Side-chain swaps in a nanobody against a Nocardia recombinase domain protein

The target is a resolvase/invertase-type recombinase catalytic domain-containing protein from Nocardia.

Target sequence: MTLKPIAVGYLRRDIAGVAQPWNETQIRSLARRLGYNLAKTVVFGASTAHPVPELIEAARRAKADAVIVPSVTHFDGNAVPGELTRVVDVVTVSPEETYARWSLNPTRWSDHTPDPT

Starting nanobody, numbered sequentially along the chain: QVQLVESGGGLVQTGGSLRLSCAASGRTFSIYAMGWFRQAPGKEREFVSSIRMSDGMKFYANSVKGRFTISRDNAKNTVYLQMNSLKAEDTAVYYCAAISRPHYRAYDIELFDYWGQGTQVTVSS

Co-folded model of the target and the binder:
Amino acid sequence: MTLKPIAVGYLRRDIAGVAQPWNETQIRSLARRLGYNLAKTVVFGASTAHPVPELIEAARRAKADAVIVPSVTHFDGNAVPGELTRVVDVVTVSPEETYARWSLNPTRWSDHTPDPT
Amino acid sequence: QVQLVESGGGLVQTGGSLRLSCAASGRTFSIYAMGWFRQAPGKEREFVSSIRMSDGMKFYANSVKGRFTISRDNAKNTVYLQMNSLKAEDTAVYYCAAISRPHYRAYDIELFDYWGQGTQVTVSS
């Protein structure tokens, strides 16, 4: 049975600011348009010590195929973290692009840490 | 039947740029997505970038983000890969490929029905 792919939304409230309700709406709208089942949107603030590991765990629990973000500015360094694309696609709303999961990484949600050997 | 022809490969120095082209012919109305894979000697063929024709969604491997840009010219049934800030690890044969059926992931190698002959890109210091 082919099921709709699952997505988790992500944003930082300290980056989104007053735009947060709009960013959440954009994530829902994009998920629907692209055919994702949006399980939830994860919102972290500046006080979240390890946002990417926590996001990866949330995506794992939801069995997500993708994380949808308003833009790459919601990640430190304004770039999609490599450890995140080892396990999920990352979809940006603005611009609308998908950063594909690392194609040489055999890891699925059953194994979060690729063996270097 | 779809046929894909690449062009634009060559030799370039580290930090340089190249633009690859892939022209599609035949039953092009059936193309759902077009894109690029690459294969370095001794390595598996890996995804680089693709564009979905229905909505223009662009897909990138994280390893090329910010350096490579995919675009299309629908009038010519052609996609382009602009490769900037080239590194030695970008050396590979680049293959154009196309998907003929809808799918949310336009990057899984198993989904690509049509393949070009490949064009060599060599990045030297």
């Amino acid at each position: 049975m082919t099921l709709k792919p699952i997505a988790v939304g992500y944003l930082r409230r300290d980056i989104a600011g007053v735009a947060q309700p709009w960013n959440e709406t954009q994530i829902r709208s994009l998920a629907r348009r692209l055919g994702y089942n949006l399980a939830k949107t994860v919102v972290f603030g500046a006080s979240t010590a390890h946002p990417v590991p926590e996001l990866i765990e949330a995506a794992r629990r939801a069995k997500a195929d993708a994380v949808i973000v308003p833009s790459v500015t919601h990640f430190d360094g304004n770039a999609v973290p490599g450890e995140l694309t080892r396990v999920v696609d990352v979809v940006t709303v603005s611009p609308e692009e998908t950063y594909a999961r690392w194609s040489l990484n055999p890891t699925r949600w059953s194994d979060h840490t690729p063996d270097p050997t | 039947q779809v046929q894909l022809v690449e062009s634009g490969g060559g030799l370039v120095q580290t930090g340089g740029s190249l633009r690859l082209s892939c022209a599609a012919s035949g039953r092009t109305f059936s193309i759902y997505a077009m894109g690029w894979f690459r294969q370095a000697p001794g390595k598996e063929r890996e995804f680089v970038s693709s564009i979905r024709m229905s909505d223009g969604m662009k897909f990138y491997a994280n390893s090329v983000k910010g350096r490579f840009t995919i675009s299309r010219d629908n009038a010519k049934n052609t996609v382009y890969l602009q490769m900037n800030s080239l590194k030695a690890e970008d050396t590979a044969v680049y293959y154009c490929a196309a998907i003929s059926r809808p799918h949310y992931r336009a990057y899984d190698i198993e989904l690509f029905d049509y393949w070009g002959q490949g064009t060599q890109v060599t990045v030297s210091s």

All structures and effects on binding described here are a prediction model's presumably reasonable guesses, and none has been measured.

1. The first design swaps tyrosine 104 to alanine in the nanobody's CDR3, and predicted binding is weaker. In the starting design, which serves as the baseline, the Tyr104 ring lies against the target's Pro5, Tyr36 and Asp65, all in loops. With alanine, the model cannot place the nanobody with confidence. A methyl group probably covers too little of a patch whose proline and tyrosine suit an aromatic partner.

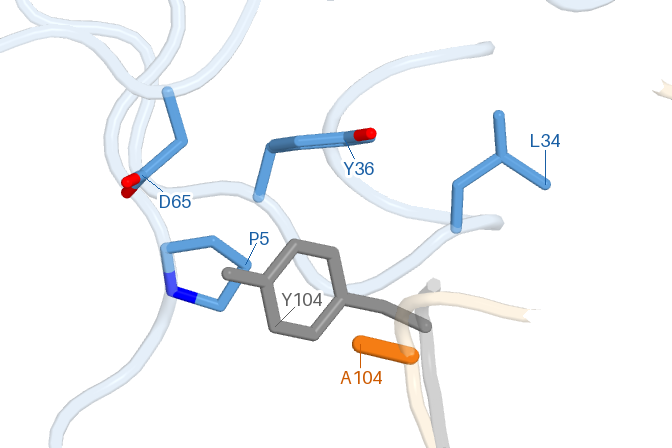
Tyrosine 104 to alanine, laid onto the baseline pose near target Pro5, Tyr36 and Asp65, with the old side chain gray, the new one orange and target residues blue. These views use one predicted model apiece and draw its polar contacts as dashes; the text goes by what most predictions agree on, which may be fewer bonds.

2. Swapping the same tyrosine 104 to serine is predicted to be deleterious. Serine retains a hydroxyl but has no ring to span the target's Pro5, Tyr36 and Asp65, and again no reliable pose emerges. Together, the two small replacements suggest that this position needs bulk and reach. Tyr104 stays.

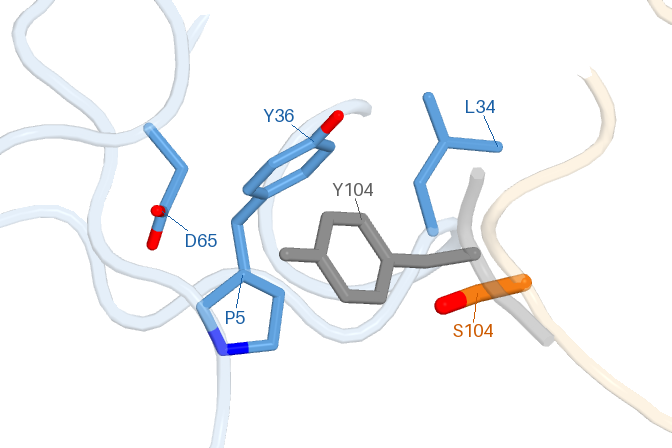
Tyrosine 104 to serine, laid onto the baseline pose beside target Pro5, Tyr36 and Asp65.

3. Further along CDR3, tyrosine 107 to leucine is expected to reduce affinity. The nanobody's Tyr107 hydrogen-bonds to Asp89, on a target strand, and rests against both that residue and Ala100. Leucine offers a nonpolar surface but nothing for a carboxylate to bond with, a likely reason for the result. The variant's pose is too uncertain to read contacts from, and the baseline is unchanged.

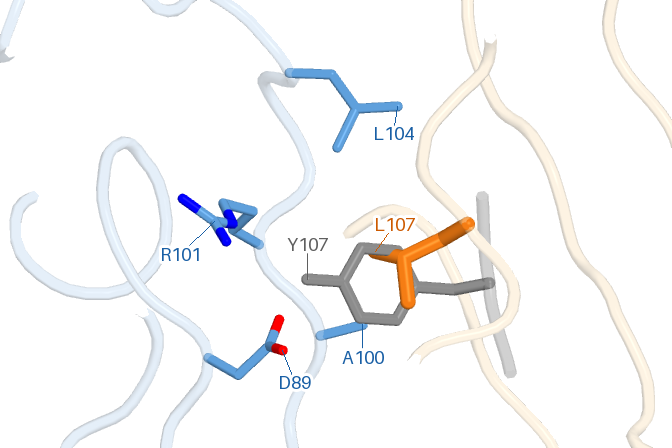
Tyrosine 107 to leucine, shown with target Asp89, Ala100 and Arg101.

4. Aspartate 108 to leucine, also in CDR3, is predicted to be strongly beneficial. Neither side chain holds a steady contact with the target, so the contacts do not explain the gain. Removing a negative charge or adding a nonpolar group might settle the loop that carries the nanobody's Tyr104 and Tyr107, but that is conjecture. The Leu108 design becomes the baseline.

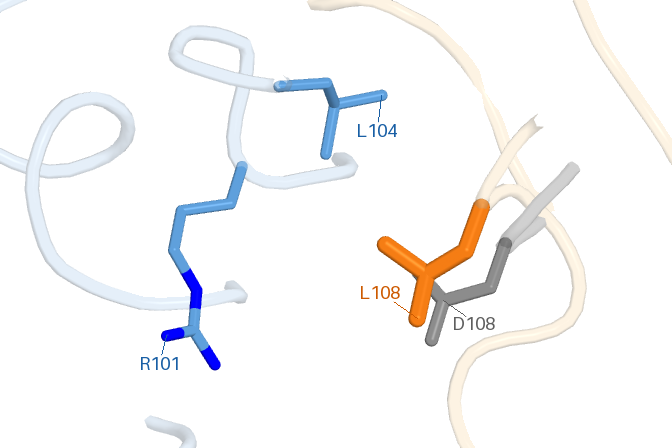
Aspartate 108 to leucine, with target Arg101 and Leu104.

5. In CDR2, aspartate 55 to serine gives much weaker predicted binding. Asp55 only grazes Leu34, on a target helix, and serine has no lasting contact at all. Elsewhere, a salt bridge between the nanobody's framework Lys65 and the target's Glu97 disappears. So faint a local contact hardly accounts for so large an effect, which may therefore be indirect. The baseline keeps Asp55.

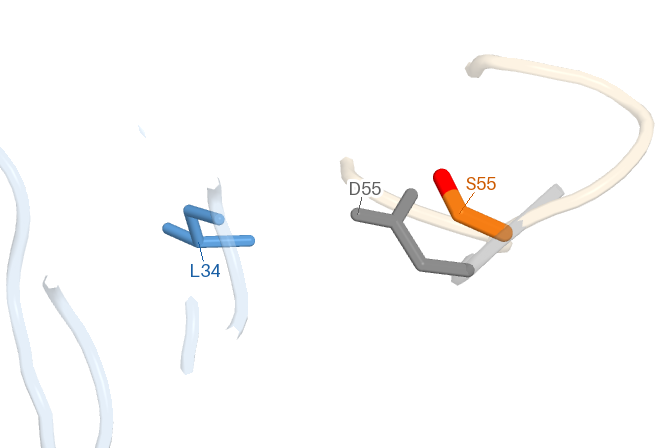
Aspartate 55 to serine, next to target Leu34.

6. With methionine 57 to histidine in CDR2, the design is expected to be a stronger binder. Met57 lies against the target's Leu34, Glu96, Glu97 and Thr98. Histidine stays against Leu34 and the glutamates, and adds hydrogen bonds to Glu96 and Thr98. Its ring, with a flat face and polar nitrogens, plausibly suits a spot where a leucine borders polar side chains.

The pose also moves. The nanobody's Asp55 gains a salt bridge with target Arg33 but comes close to the like-charged Glu96, while the nanobody's Arg52 approaches Arg33 and its Asn62 loses a hydrogen bond to the backbone of target Val80. The outcome is the net of these changes, and His57 joins Leu108 in the baseline.

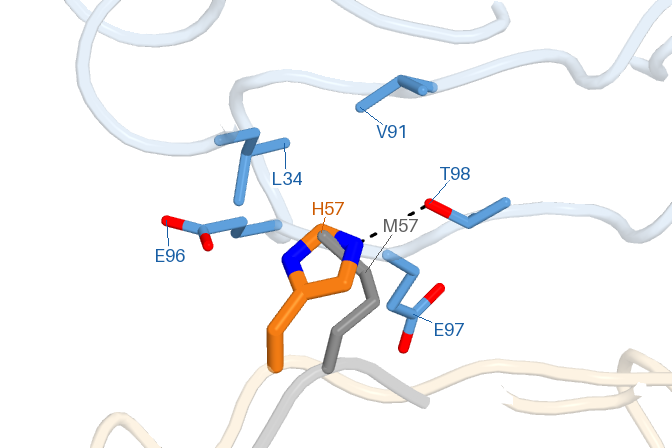
Methionine 57 to histidine, among target Leu34, Glu96, Glu97 and Thr98.

7. Back in CDR3, leucine 108 to glutamate is predicted to be harmful. The pose shifts, although neither residue touches the target consistently. Both acidic residues tried here fare worse than leucine, which suggests that a nonpolar side chain is preferred or a negative charge disfavored. The contacts cannot tell these explanations apart. Leu108 is retained.

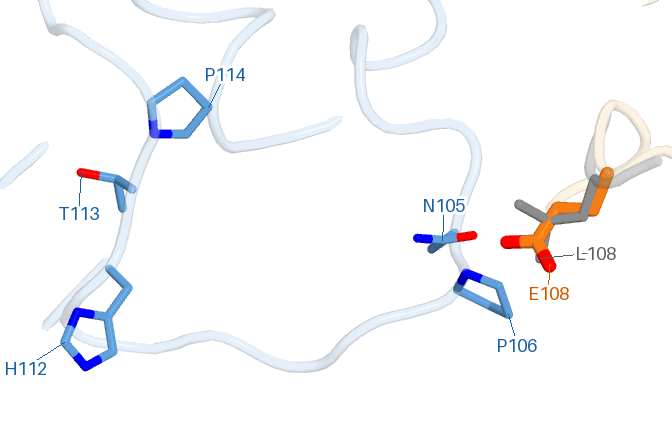
Leucine 108 to glutamate, with target Asn105, Pro106 and His112.

8. Aspartate 55 to tyrosine in CDR2 is expected to enhance affinity. In the baseline, Asp55 pairs with the target's Arg33 but sits near the negative Glu96. Tyrosine hydrogen-bonds to both, and lies against them and Leu34. A neutral hydroxyl can donate and accept hydrogen bonds, so it probably fits between opposite charges better than a carboxylate does.

As the pose adjusts, the nanobody's Arg52 is no longer close to target Arg33. Its CDR3 residue Arg105 also gains a salt bridge with target Asp89 and a hydrogen bond to the backbone of target Asp65, so some of the benefit may arise away from the swap. The baseline now carries Tyr55, His57 and Leu108.

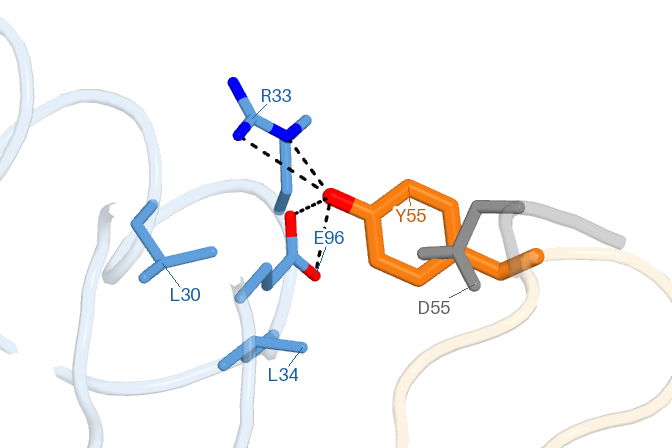
Aspartate 55 to tyrosine, with target Leu30, Arg33, Leu34 and Glu96.

9. Tyrosine 107 to valine in CDR3 is predicted to be strongly deleterious. Valine still meets the target's Ala100 but gives up all of tyrosine's contact with Asp89, including the hydrogen bond. In the altered pose, the nanobody's framework Phe47 leaves Ala100, and its Tyr55 no longer bonds to target Arg33 or Glu96. Read alongside the leucine swap, this suggests that a long, polar-tipped side chain at 107 helps position the whole nanobody. Tyr107 remains.

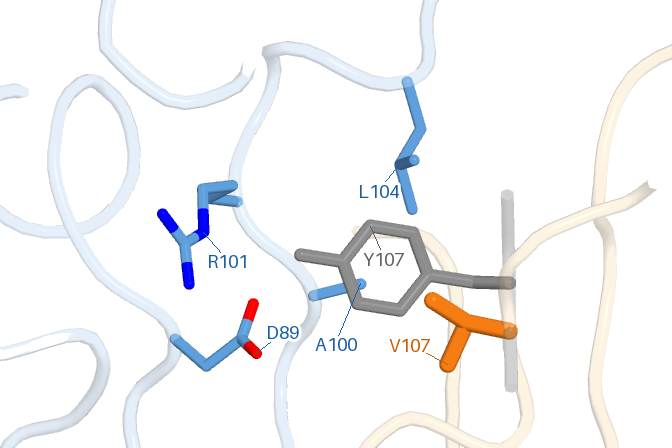
Tyrosine 107 to valine, near target Asp89 and Ala100.

10. For histidine 57 to lysine in CDR2, predicted binding is far weaker. His57 rests against the target's Leu34, Glu96 and Glu97 and hydrogen-bonds to Glu96 and Thr98, whereas lysine yields no trustworthy pose. A positive charge might look attractive beside glutamates, but it appears not to replace the compact ring. Lysine's flexibility, or the cost of burying its charge near Leu34, could be responsible. The swap is dropped.

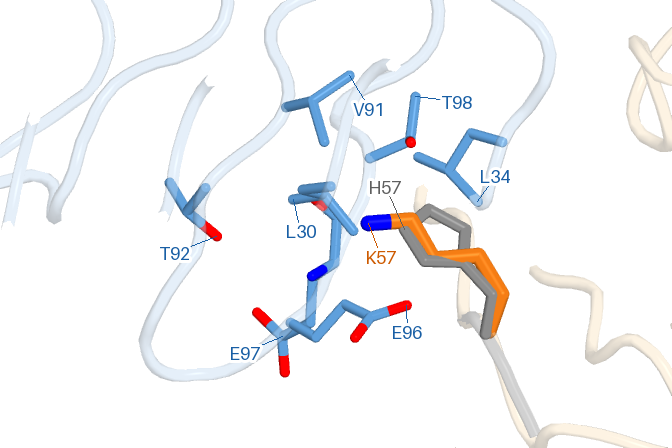
Histidine 57 to lysine, laid onto the baseline pose among target Leu34, Glu96, Glu97 and Thr98.

11. Tyrosine 55 to phenylalanine in CDR2 is expected to give a weaker binder. The swap removes only the hydroxyl, and with it the hydrogen bonds to the target's Arg33 and Glu96. The pose changes too, leaving the ring just brushing Arg33 and off Leu34 and Glu96. The hydroxyl thus seems to hold the ring in place, and the baseline keeps it.

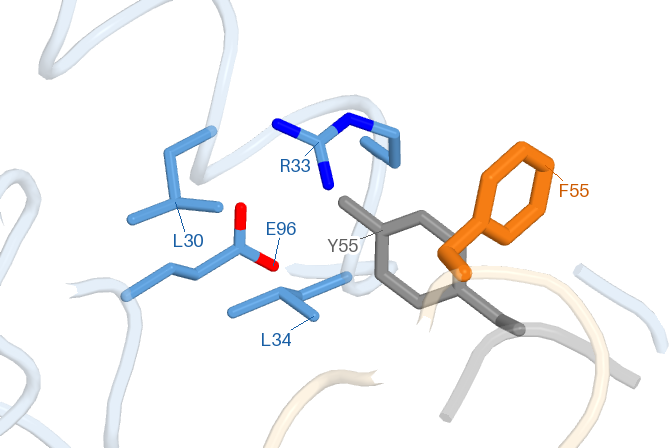
Tyrosine 55 to phenylalanine, with target Arg33, Leu34 and Glu96.

12. The swap of histidine 57 to glutamine in CDR2 is predicted to reduce affinity. Glutamine preserves the contact with the target's Leu34 and the hydrogen bond to Thr98, but engages neither Glu96 nor Glu97. The nanobody shifts, and its Arg105 loses its bonds to target Asp89 and the Asp65 backbone. Methionine supplies packing here and glutamine part of the hydrogen bonding, while histidine's advantage is probably that it does both well. His57 stays.

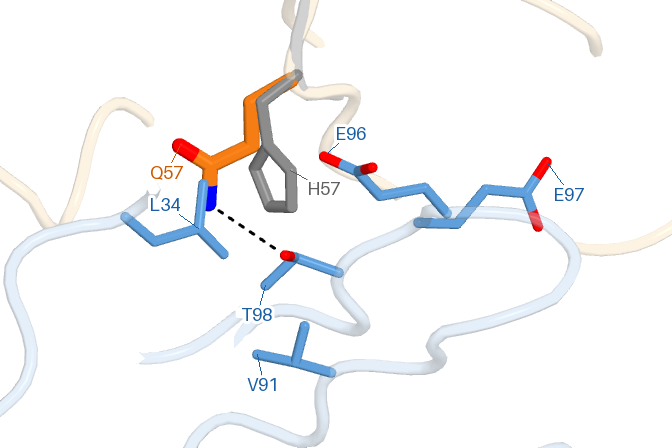
Histidine 57 to glutamine, beside target Leu34, Glu96, Glu97 and Thr98.

13. Arginine 105 to histidine in CDR3 is predicted to be very harmful. Arg105 lies along the target's Asp65 and Asp89, hydrogen-bonding to the backbone of the former and forming a salt bridge with the latter, despite the like charge of target Arg101 nearby. Histidine, shorter and mostly neutral, only skims these residues. The pose moves, and the nanobody's Tyr104 parts from target Tyr36. Arginine's attractions appear to outweigh its repulsion, and it is kept.

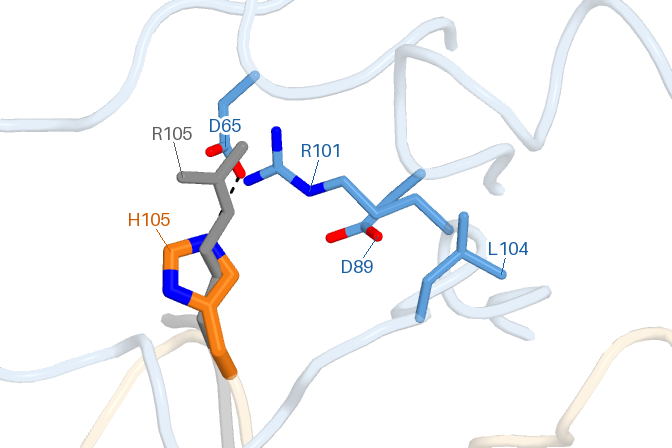
Arginine 105 to histidine, with target Asp65, Asp89 and Arg101.

14. Isoleucine 109 to valine in CDR3 is expected to weaken binding. The nanobody's Ile109 touches Pro106 in a target helix, whereas valine, one carbon smaller, meets the target's Trp109 in a shifted pose. The nanobody's Lys65 exchanges its salt bridge with target Glu97 for a hydrogen bond to the backbone of Val80, and its Arg105 loses the bond to the target's Asp65 backbone. Isoleucine's extra carbon may help set how the nanobody sits. The baseline retains Ile109.

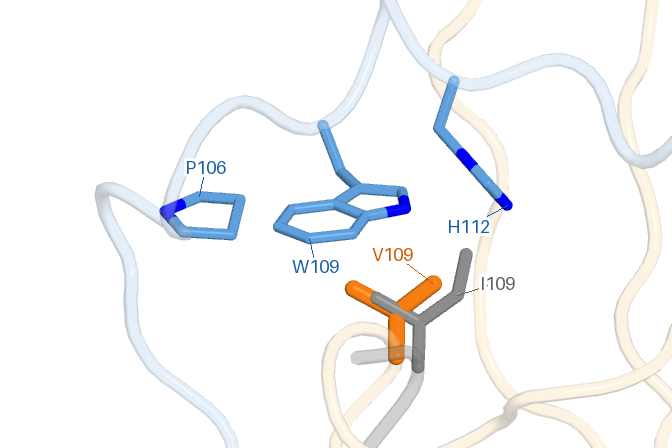
Isoleucine 109 to valine, with target Pro106, Trp109 and His112.

15. With tyrosine 55 to arginine in CDR2, predicted binding is weaker. Tyrosine bonds to both the target's Arg33 and Glu96, but arginine makes no salt bridge with Glu96 and ends up against the like-charged Arg33. The pose shifts, costing the nanobody's Arg105 its hydrogen bond to the target's Asp65 backbone. Aspartate and arginine each meet a like charge here, which may be why neutral tyrosine outperforms both. Tyr55 stays.

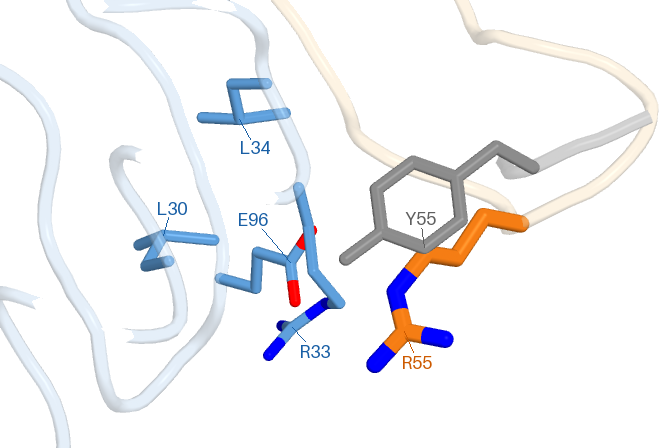
Tyrosine 55 to arginine, near target Arg33, Leu34 and Glu96.

16. Arginine 105 to lysine in CDR3 is predicted to be deleterious. Lysine keeps the charge, yet in a changed pose it makes only glancing contact with the target's Asp65 and Asp89, without the backbone hydrogen bond or the salt bridge. The penalty is smaller than with histidine, so charge probably helps, but arginine's broad guanidinium group seems needed to engage both partners. Arg105 is kept.

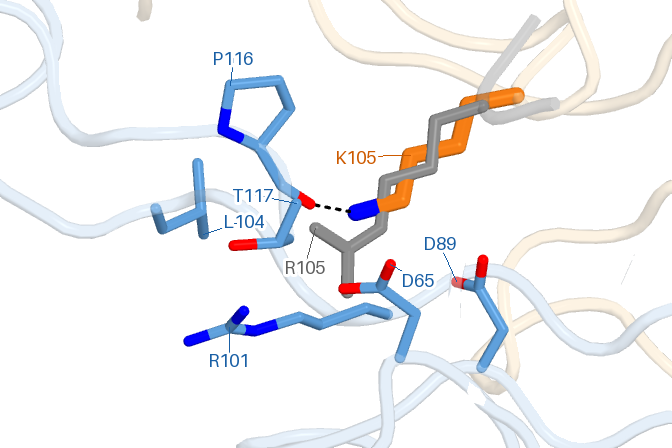
Arginine 105 to lysine, with target Asp65, Asp89 and Arg101.

The best design overall is design 8, which combines aspartate 55 to tyrosine, methionine 57 to histidine and aspartate 108 to leucine. It is expected to be a much stronger binder than the starting nanobody, and its interface is modelled with confidence.

Final sequence: QVQLVESGGGLVQTGGSLRLSCAASGRTFSIYAMGWFRQAPGKEREFVSSIRMSYGHKFYANSVKGRFTISRDNAKNTVYLQMNSLKAEDTAVYYCAAISRPHYRAYLIELFDYWGQGTQVTVSS

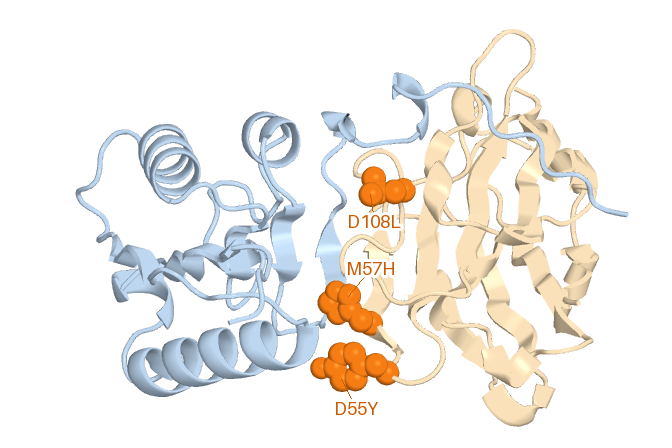
The whole final complex, with the target pale blue, the nanobody pale orange and the side chains that differ from the start as orange spheres.

Against this target, the predictions favor neutral rings that can hydrogen-bond in CDR2: Tyr55 between the target's Arg33 and Glu96, and His57 against its Leu34, Glu96 and Thr98. Next to these, the nanobody's Lys58 and Tyr60 pair backbone to backbone with target Thr98, and Tyr60 also with Ala100, while its Phe47, Phe59 and Lys65 add side-chain contacts along the same stretch. These supporting positions are not varied, so their preferences are untested.

In CDR3, the predictions favor a large aromatic at 104 for the target's Pro5, Tyr36 and Asp65, arginine at 105 for its Asp65 backbone and Asp89, and tyrosine at 107 for its Asp89 and Ala100. They also prefer isoleucine at 109 against target Pro106, and leucine at 108 despite its lack of steady contact. They disfavor small residues at 104, aliphatic ones at 107, acids at 108 and valine at 109, along with lysine or histidine at 105, flexible chains at 57, and a charged, short or hydroxyl-free side chain at 55.